# Mutating a minibinder against a DUF3592 protein

The target was a DUF3592 domain-containing protein from an Acidobacteriota bacterium, possibly a single domain of the full protein.

Target sequence: MQKSFFRRLVDKILRRNSEDEYRKWLLRYGRVVEGRVIDADDESLNTTTIYYCYHISNVRYESSQLLTPEQGLHRAKYFPGAAVSVRFDPRYPGRAVVE

The site lay mainly on β-strands, taking in target residues V59 to L66, Y51 and the acidic pair D39 and D41. Beside these sat a helix bearing R15, E19 and Y22, and a loop bearing Y92 and R95.

The starting minibinder, 85 residues long: QDEARRREALAARKRVNAIAAEHGIDPPRIVFESGDAELPGRPRSLEEIEAELRRLAPDEFVELTFINGGPDGPLFPYRIRRRDQ

Computed backbone of the complex, before any changes:
Amino acid sequence: MQKSFFRRLVDKILRRNSEDEYRKWLLRYGRVVEGRVIDADDESLNTTTIYYCYHISNVRYESSQLLTPEQGLHRAKYFPGAAVSVRFDPRYPGRAVVE
Amino acid sequence: QDEARRREALAARKRVNAIAAEHGIDPPRIVFESGDAELPGRPRSLEEIEAELRRLAPDEFVELTFINGGPDGPLFPYRIRRRDQ
Repeated sequence: MQKSFFRRLVDKILRRNSEDEYRKWLLRYGRVVEGRVIDADDESLNTTTIYYCYHISNVRYESSQLLTPEQGLHRAKYFPGAAVSVRFDPRYPGRAVVE
Repeated sequence: QDEARRREALAARKRVNAIAAEHGIDPPRIVFESGDAELPGRPRSLEEIEAELRRLAPDEFVELTFINGGPDGPLFPYRIRRRDQ
């Protein structure tokens, strides 16, 4: 079943709002661990996706994140091998964001 | 061999993220983890993952667990979970 253009646009906006609230929650209540950038891809001029890893106990987690506009202003610091601060949900440690 | 497995995992994450982007889904809601633990469920194909992403409601997300198979196993086994499960 295909959605109309307007419905797809509304869904996009709602998903972005939900993602923003999720990030805010993790930044406030998440636990912190040091991680490392694995790679960074520039999808467009102002759109960068970073790939990163972190370890909790003996488990390695690998995740990805679209940089926020604020992070994008400093995107050079997210080079492969760079140390990053990772905020994660201790109930579901794969749920994380990079500060 | 760890390097080769990690390279394959990275490539798989990039493919999944590209599919997710086509449907307006940003990466922070797609989680990949790797480990040696046995996980319940079955591997998923990229087509199955795309179908799940296509059905995702605006207030939902699905967690994807990337598990490297052995040398002869599935290249990109995934488990799909919902946020509140």

The binder approached mainly with its first helix, its first strand and the loop between them. Nothing was measured in the laboratory; every structure and outcome here was computed. Below, residues belong to the binder unless marked as the target's.

## R6D and R29Y

In the R6D/R29Y candidate, predicted recognition of the target was poorer than in the starting design. R6, on the first helix, had rested against target R60, while loop residue R29 had formed a salt bridge with target E19. The candidate could not be placed reliably, and either loss may have been responsible.

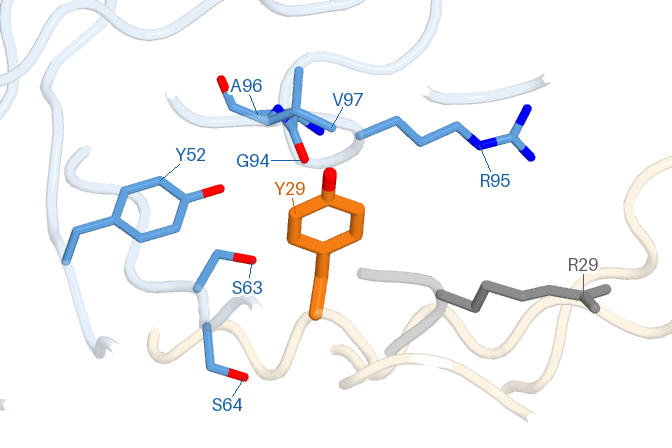
R29Y overlaid on the earlier pose near target S63, S64 and R95, with the old side chain gray, the new one orange and target residues blue. Dashes in these pictures mark polar contacts in a single prediction; the description keeps to bonds found in a majority of the models.

## F32K

Per the model, F32K probably lowered affinity. F32, on the first strand, had shared a backbone hydrogen bond with target E62, and no dependable binding mode emerged with lysine. Since lysine offers the same backbone groups, I suspect the ring helped hold the strand in position.

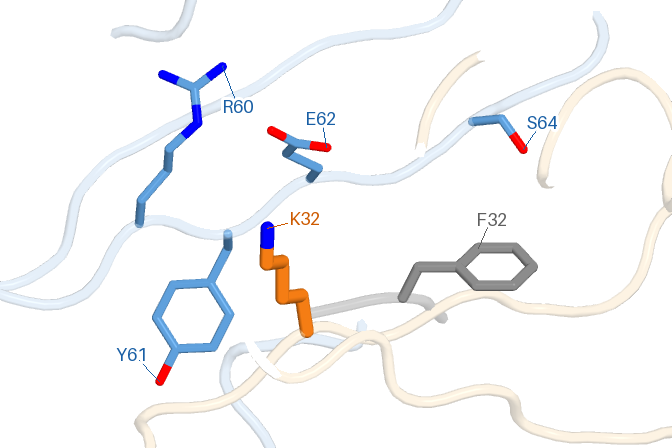
F32K beside target R60, Y61, E62 and S64.

## A57L and F61Y

A57L with F61Y, set against the starting design, gave weaker predicted binding. The loop backbone at A57 had hydrogen-bonded to target R15, whereas F61, on the second strand, had no consistent partner. With the new pose uncertain, I could not tell which larger side chain caused trouble.

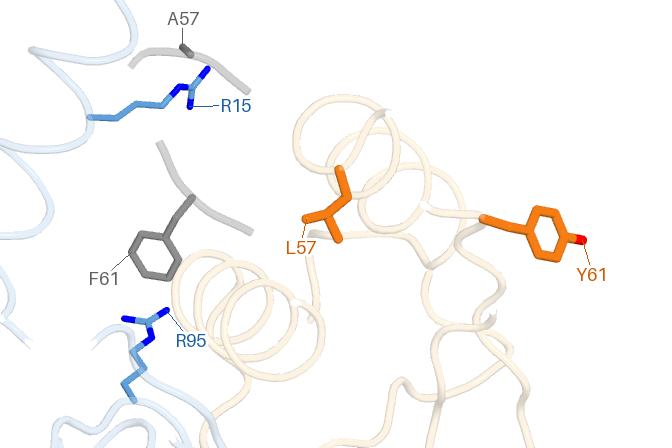
A57L and F61Y superimposed on the earlier pose, with target R15 and R95.

## F32L and F61L

My reading of the prediction was that F32L with F61L weakened binding. Leucine kept both strand positions hydrophobic, yet the complex was left poorly defined, including the pairing of residue 32 with target E62. Aromatic shape may have mattered at one position or both.

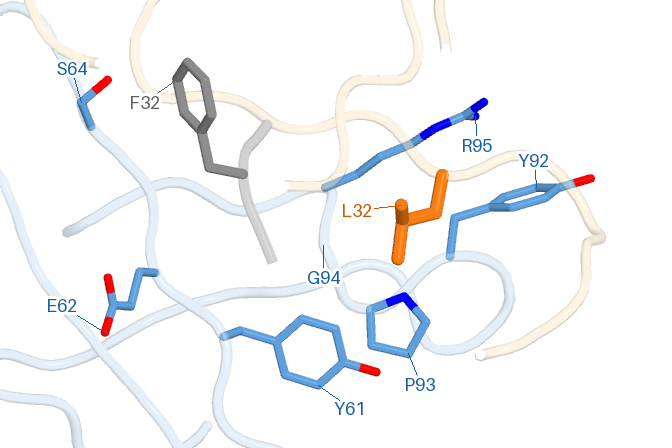
F32L overlaid on the earlier pose, with target Y61, E62, Y92 and R95.

## P27H and F32R

With P27H and F32R, modelled recognition fell below that of the starting design, which remained the best design so far. Loop residue P27 had nestled against target T49 and L66. Both mutations replaced nonpolar rings with polar groups, but there was no trustworthy pose to show the consequences.

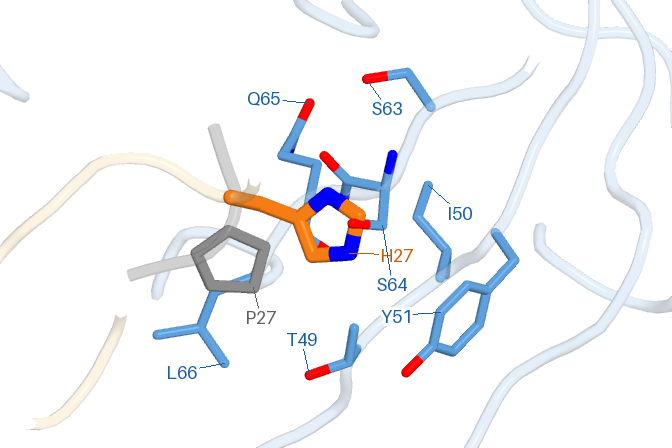
P27H superimposed on the earlier pose near target T49, S64 and L66.

## E22R and I80V

According to the model, E22R with I80V probably boosted affinity, and both were carried forward. Neither position 22, on the first helix, nor position 80, on the fourth strand, consistently touched the target before or after. The contacts did not explain the gain; an effect on the binder's fold or overall charge was possible.

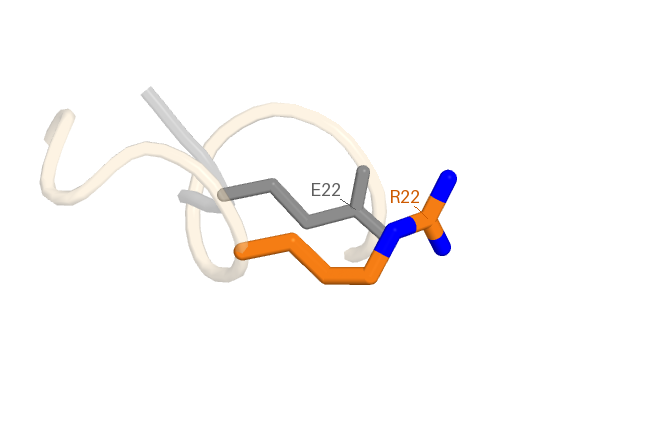
E22R, with no target residue near enough to draw.

## E47D

E47D was about equivalent to the best design so far in predicted binding, and was not kept. It shortened a side chain on the second helix while preserving its charge, and neither version engaged the target. R81 ceased to sit near the similarly charged target R95, without evident benefit.

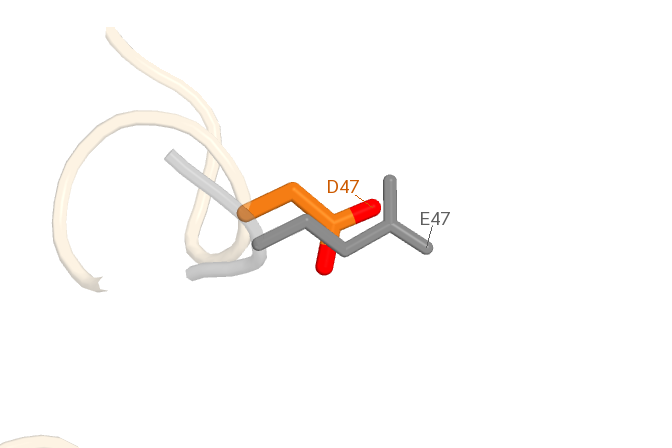
E47D, with no target residue within drawing distance.

## P28S

My guess from the model was that P28S strengthened binding, and it joined the best design so far. Proline in this loop had only grazed target S64, whereas serine made a backbone-to-backbone hydrogen bond with it. Proline lacks an amide hydrogen and restricts the chain, so replacing it plausibly allowed pairing along the target strand. P27 also settled against target S64, although R29 lost contact with target Y22 and A96.

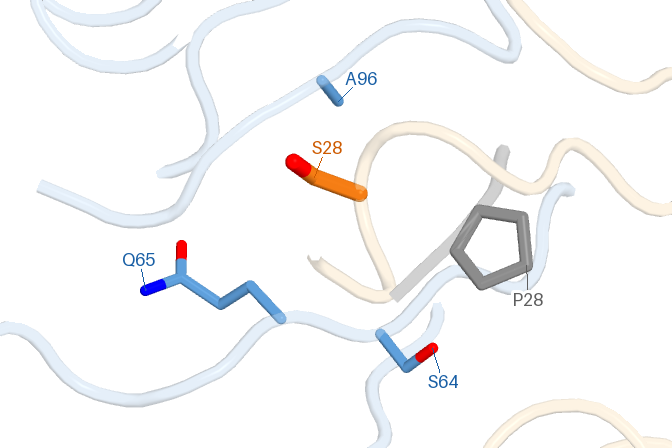
P28S near target S64, Q65 and A96, with the old binder overlaid on the new pose.

## R6Q and K14L

In the R6Q/K14L candidate, predicted recognition was far poorer than in the best design so far. K14, on the first helix, had formed salt bridges with target D39 and D41, which leucine cannot do. No convincing complex emerged, but because R6 changed too, the blame could not be assigned to K14L alone.

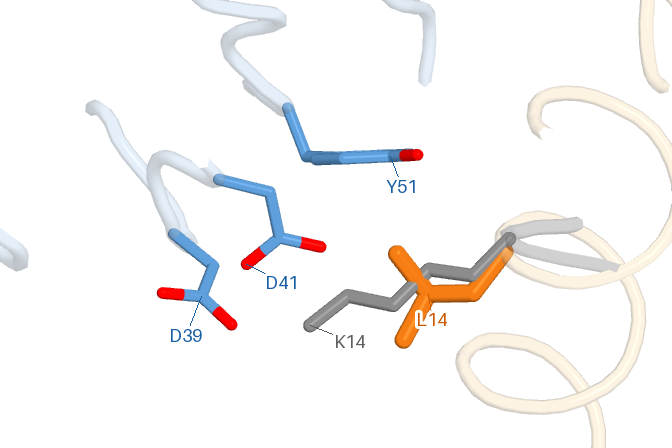
K14L overlaid on the earlier pose beside target D39, D41 and Y51.

## R13L and K14Y

The model suggested that R13L with K14Y probably lowered affinity. On the first helix, L13 still touched target Y51 but gave up arginine's contact with target S63 and its hydrogen bond to the target E62 backbone. Y14 hydrogen-bonded to target D39, and the pose shifted. That neutral bond may have been a poor substitute for lysine's salt bridges.

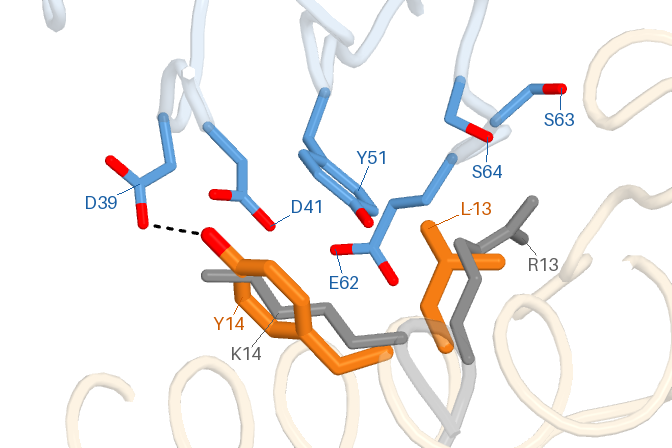
R13L and K14Y among target D39, D41, Y51 and E62.

## L56K and D59N

Against the best design so far, L56K with D59N was computed to bind much more weakly. The backbone of L56 had hydrogen-bonded to target R15, and D59 had brushed target S18. Both loop positions disengaged, the binder shifted, and N17 lost its hydrogen bond to target Y51. Perhaps a more positive loop sat badly beside the target's arginine.

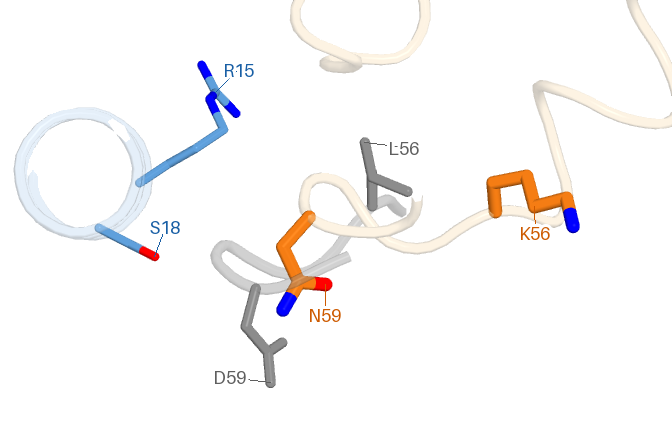
L56K and D59N with target R15 and S18.

## R6E

I took the prediction to mean that R6E greatly weakened binding. Arginine had lain against target R60 despite their like charges, yet the oppositely charged glutamate scarcely reached it. Arginine's length and flat guanidinium group may have mattered more than simple charge pairing. An acid may also have been unwelcome near target E62.

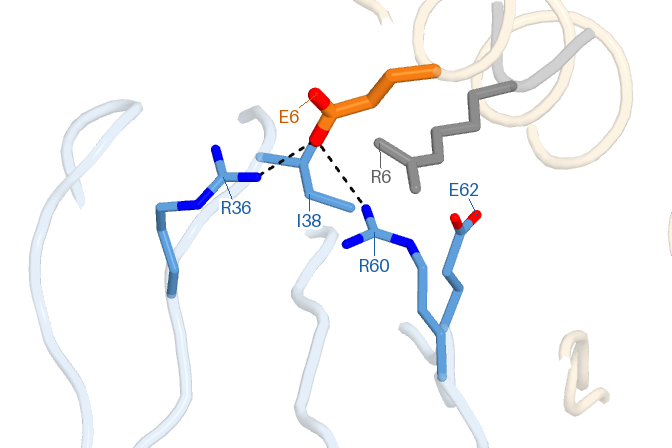
R6E near target R36, I38, R60 and E62.

## A57S and R81K

With A57S and R81K, modelled recognition was poorer than in the best design so far. S57 skimmed target R15 much as alanine had, while K81, on the fourth strand, lost arginine's glancing contacts with target Y92 and R95. N17 also lost its bond to target Y51. These small changes did not clearly explain the result.

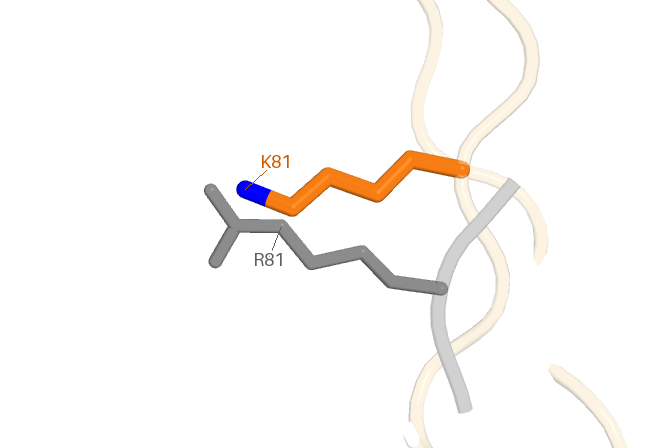
R81K with the old binder overlaid on the new pose and no target residue close enough to show.

## P27E and F61S

Per the model, P27E with F61S probably lowered affinity sharply. By this stage P27 lay along target S64, Q65 and L66, and F61 leaned on target Y22 and R95. The candidate had no reliable placement, possibly because polar side chains could not replace the packing of those rings.

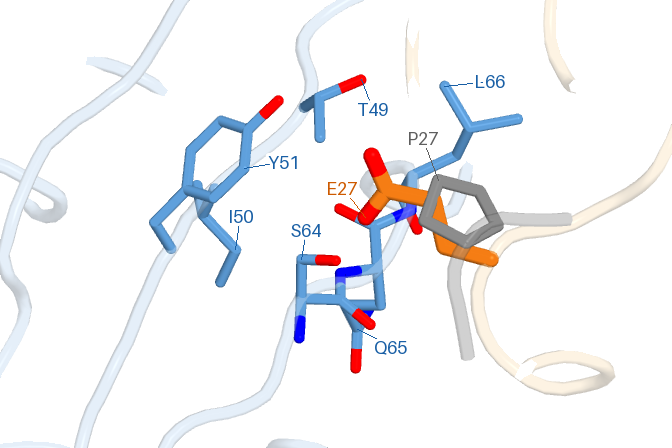
P27E superimposed on the earlier pose near target S64, Q65 and L66.

## R6F and I25F

Compared with the best design so far, R6F with I25F gave far weaker predicted binding. F6 still rested on target R60, but F25, in the loop, lost isoleucine's contact with target R15, and P27 came away from target S64 and Q65. Backbone bonds regained by F32 and S34 did not compensate. The cause could have been a disturbed loop, the missing arginine or both.

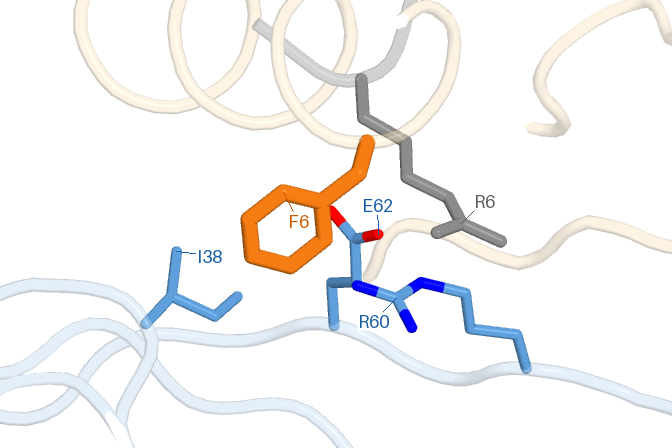
R6F beside target I38, R60 and E62.

## R13M and E33V

My guess from the prediction was that R13M with E33V strengthened binding, and both were kept. Flexible, nonpolar M13 spread across target Y51, E62 and S63. On the first strand, V33 met target Y61, where glutamate had no longer held a steady contact; valine also suits β-strands. The pose shifted, bringing L10 against target I38 and D39 and giving I30 a backbone hydrogen bond to target S63, while I25 left target R15. Better packing seemed a likely reason, though neither mutation was tested alone.

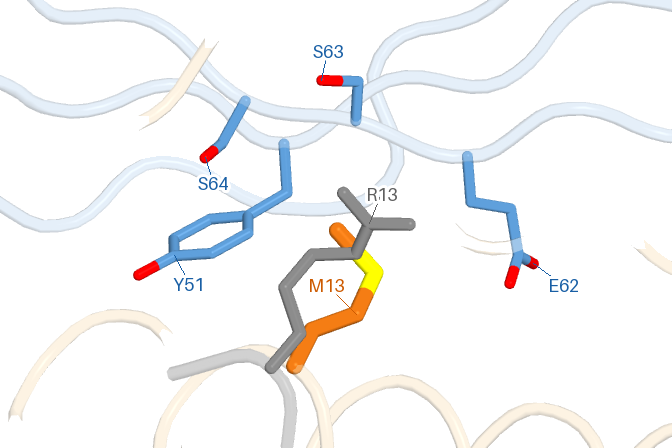
R13M with target Y51, E62, S63 and S64.

## The final design: R13M, E22R, P28S, E33V and I80V

This last candidate was the best overall, with a confidently modelled interface and far better predicted binding than the start.

Final sequence: QDEARRREALAAMKRVNAIAARHGIDPSRIVFVSGDAELPGRPRSLEEIEAELRRLAPDEFVELTFINGGPDGPLFPYRVRRRDQ

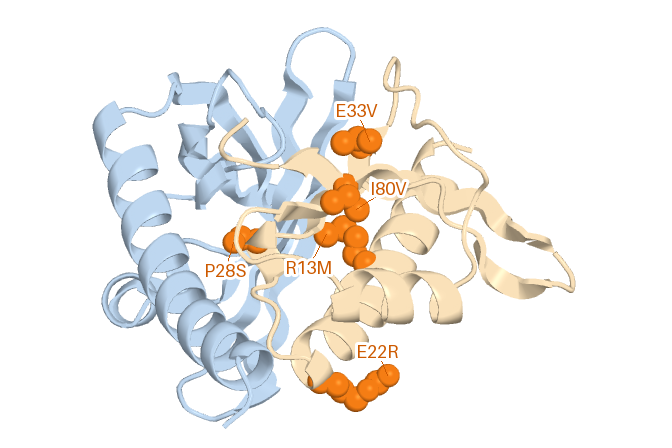
The final complex, with the target pale blue, the binder pale orange and side chains that differ from the start as orange spheres.

## What the target wants from a binder

The predictions favored backbone pairing along the target strand, with S28, F32, S34 and D36 meeting target S64, E62, R60 and N58, respectively. Serine outdid proline at 28, and valines at 31 and 33 covered target Y61. On the helix, the favored arrangement put nonpolar L10 and M13 over target Y51, positive K14 by target D39 and D41, polar N17 by target S64, and R6 against target R60.

The clearest thing to avoid was glutamate at 6, however attractive the charge pairing looked, followed by lysine in place of F32. The predictions also favored retaining P27, aromatic F61, K14 and the loop from L56 to D59, although that evidence came only from paired mutations.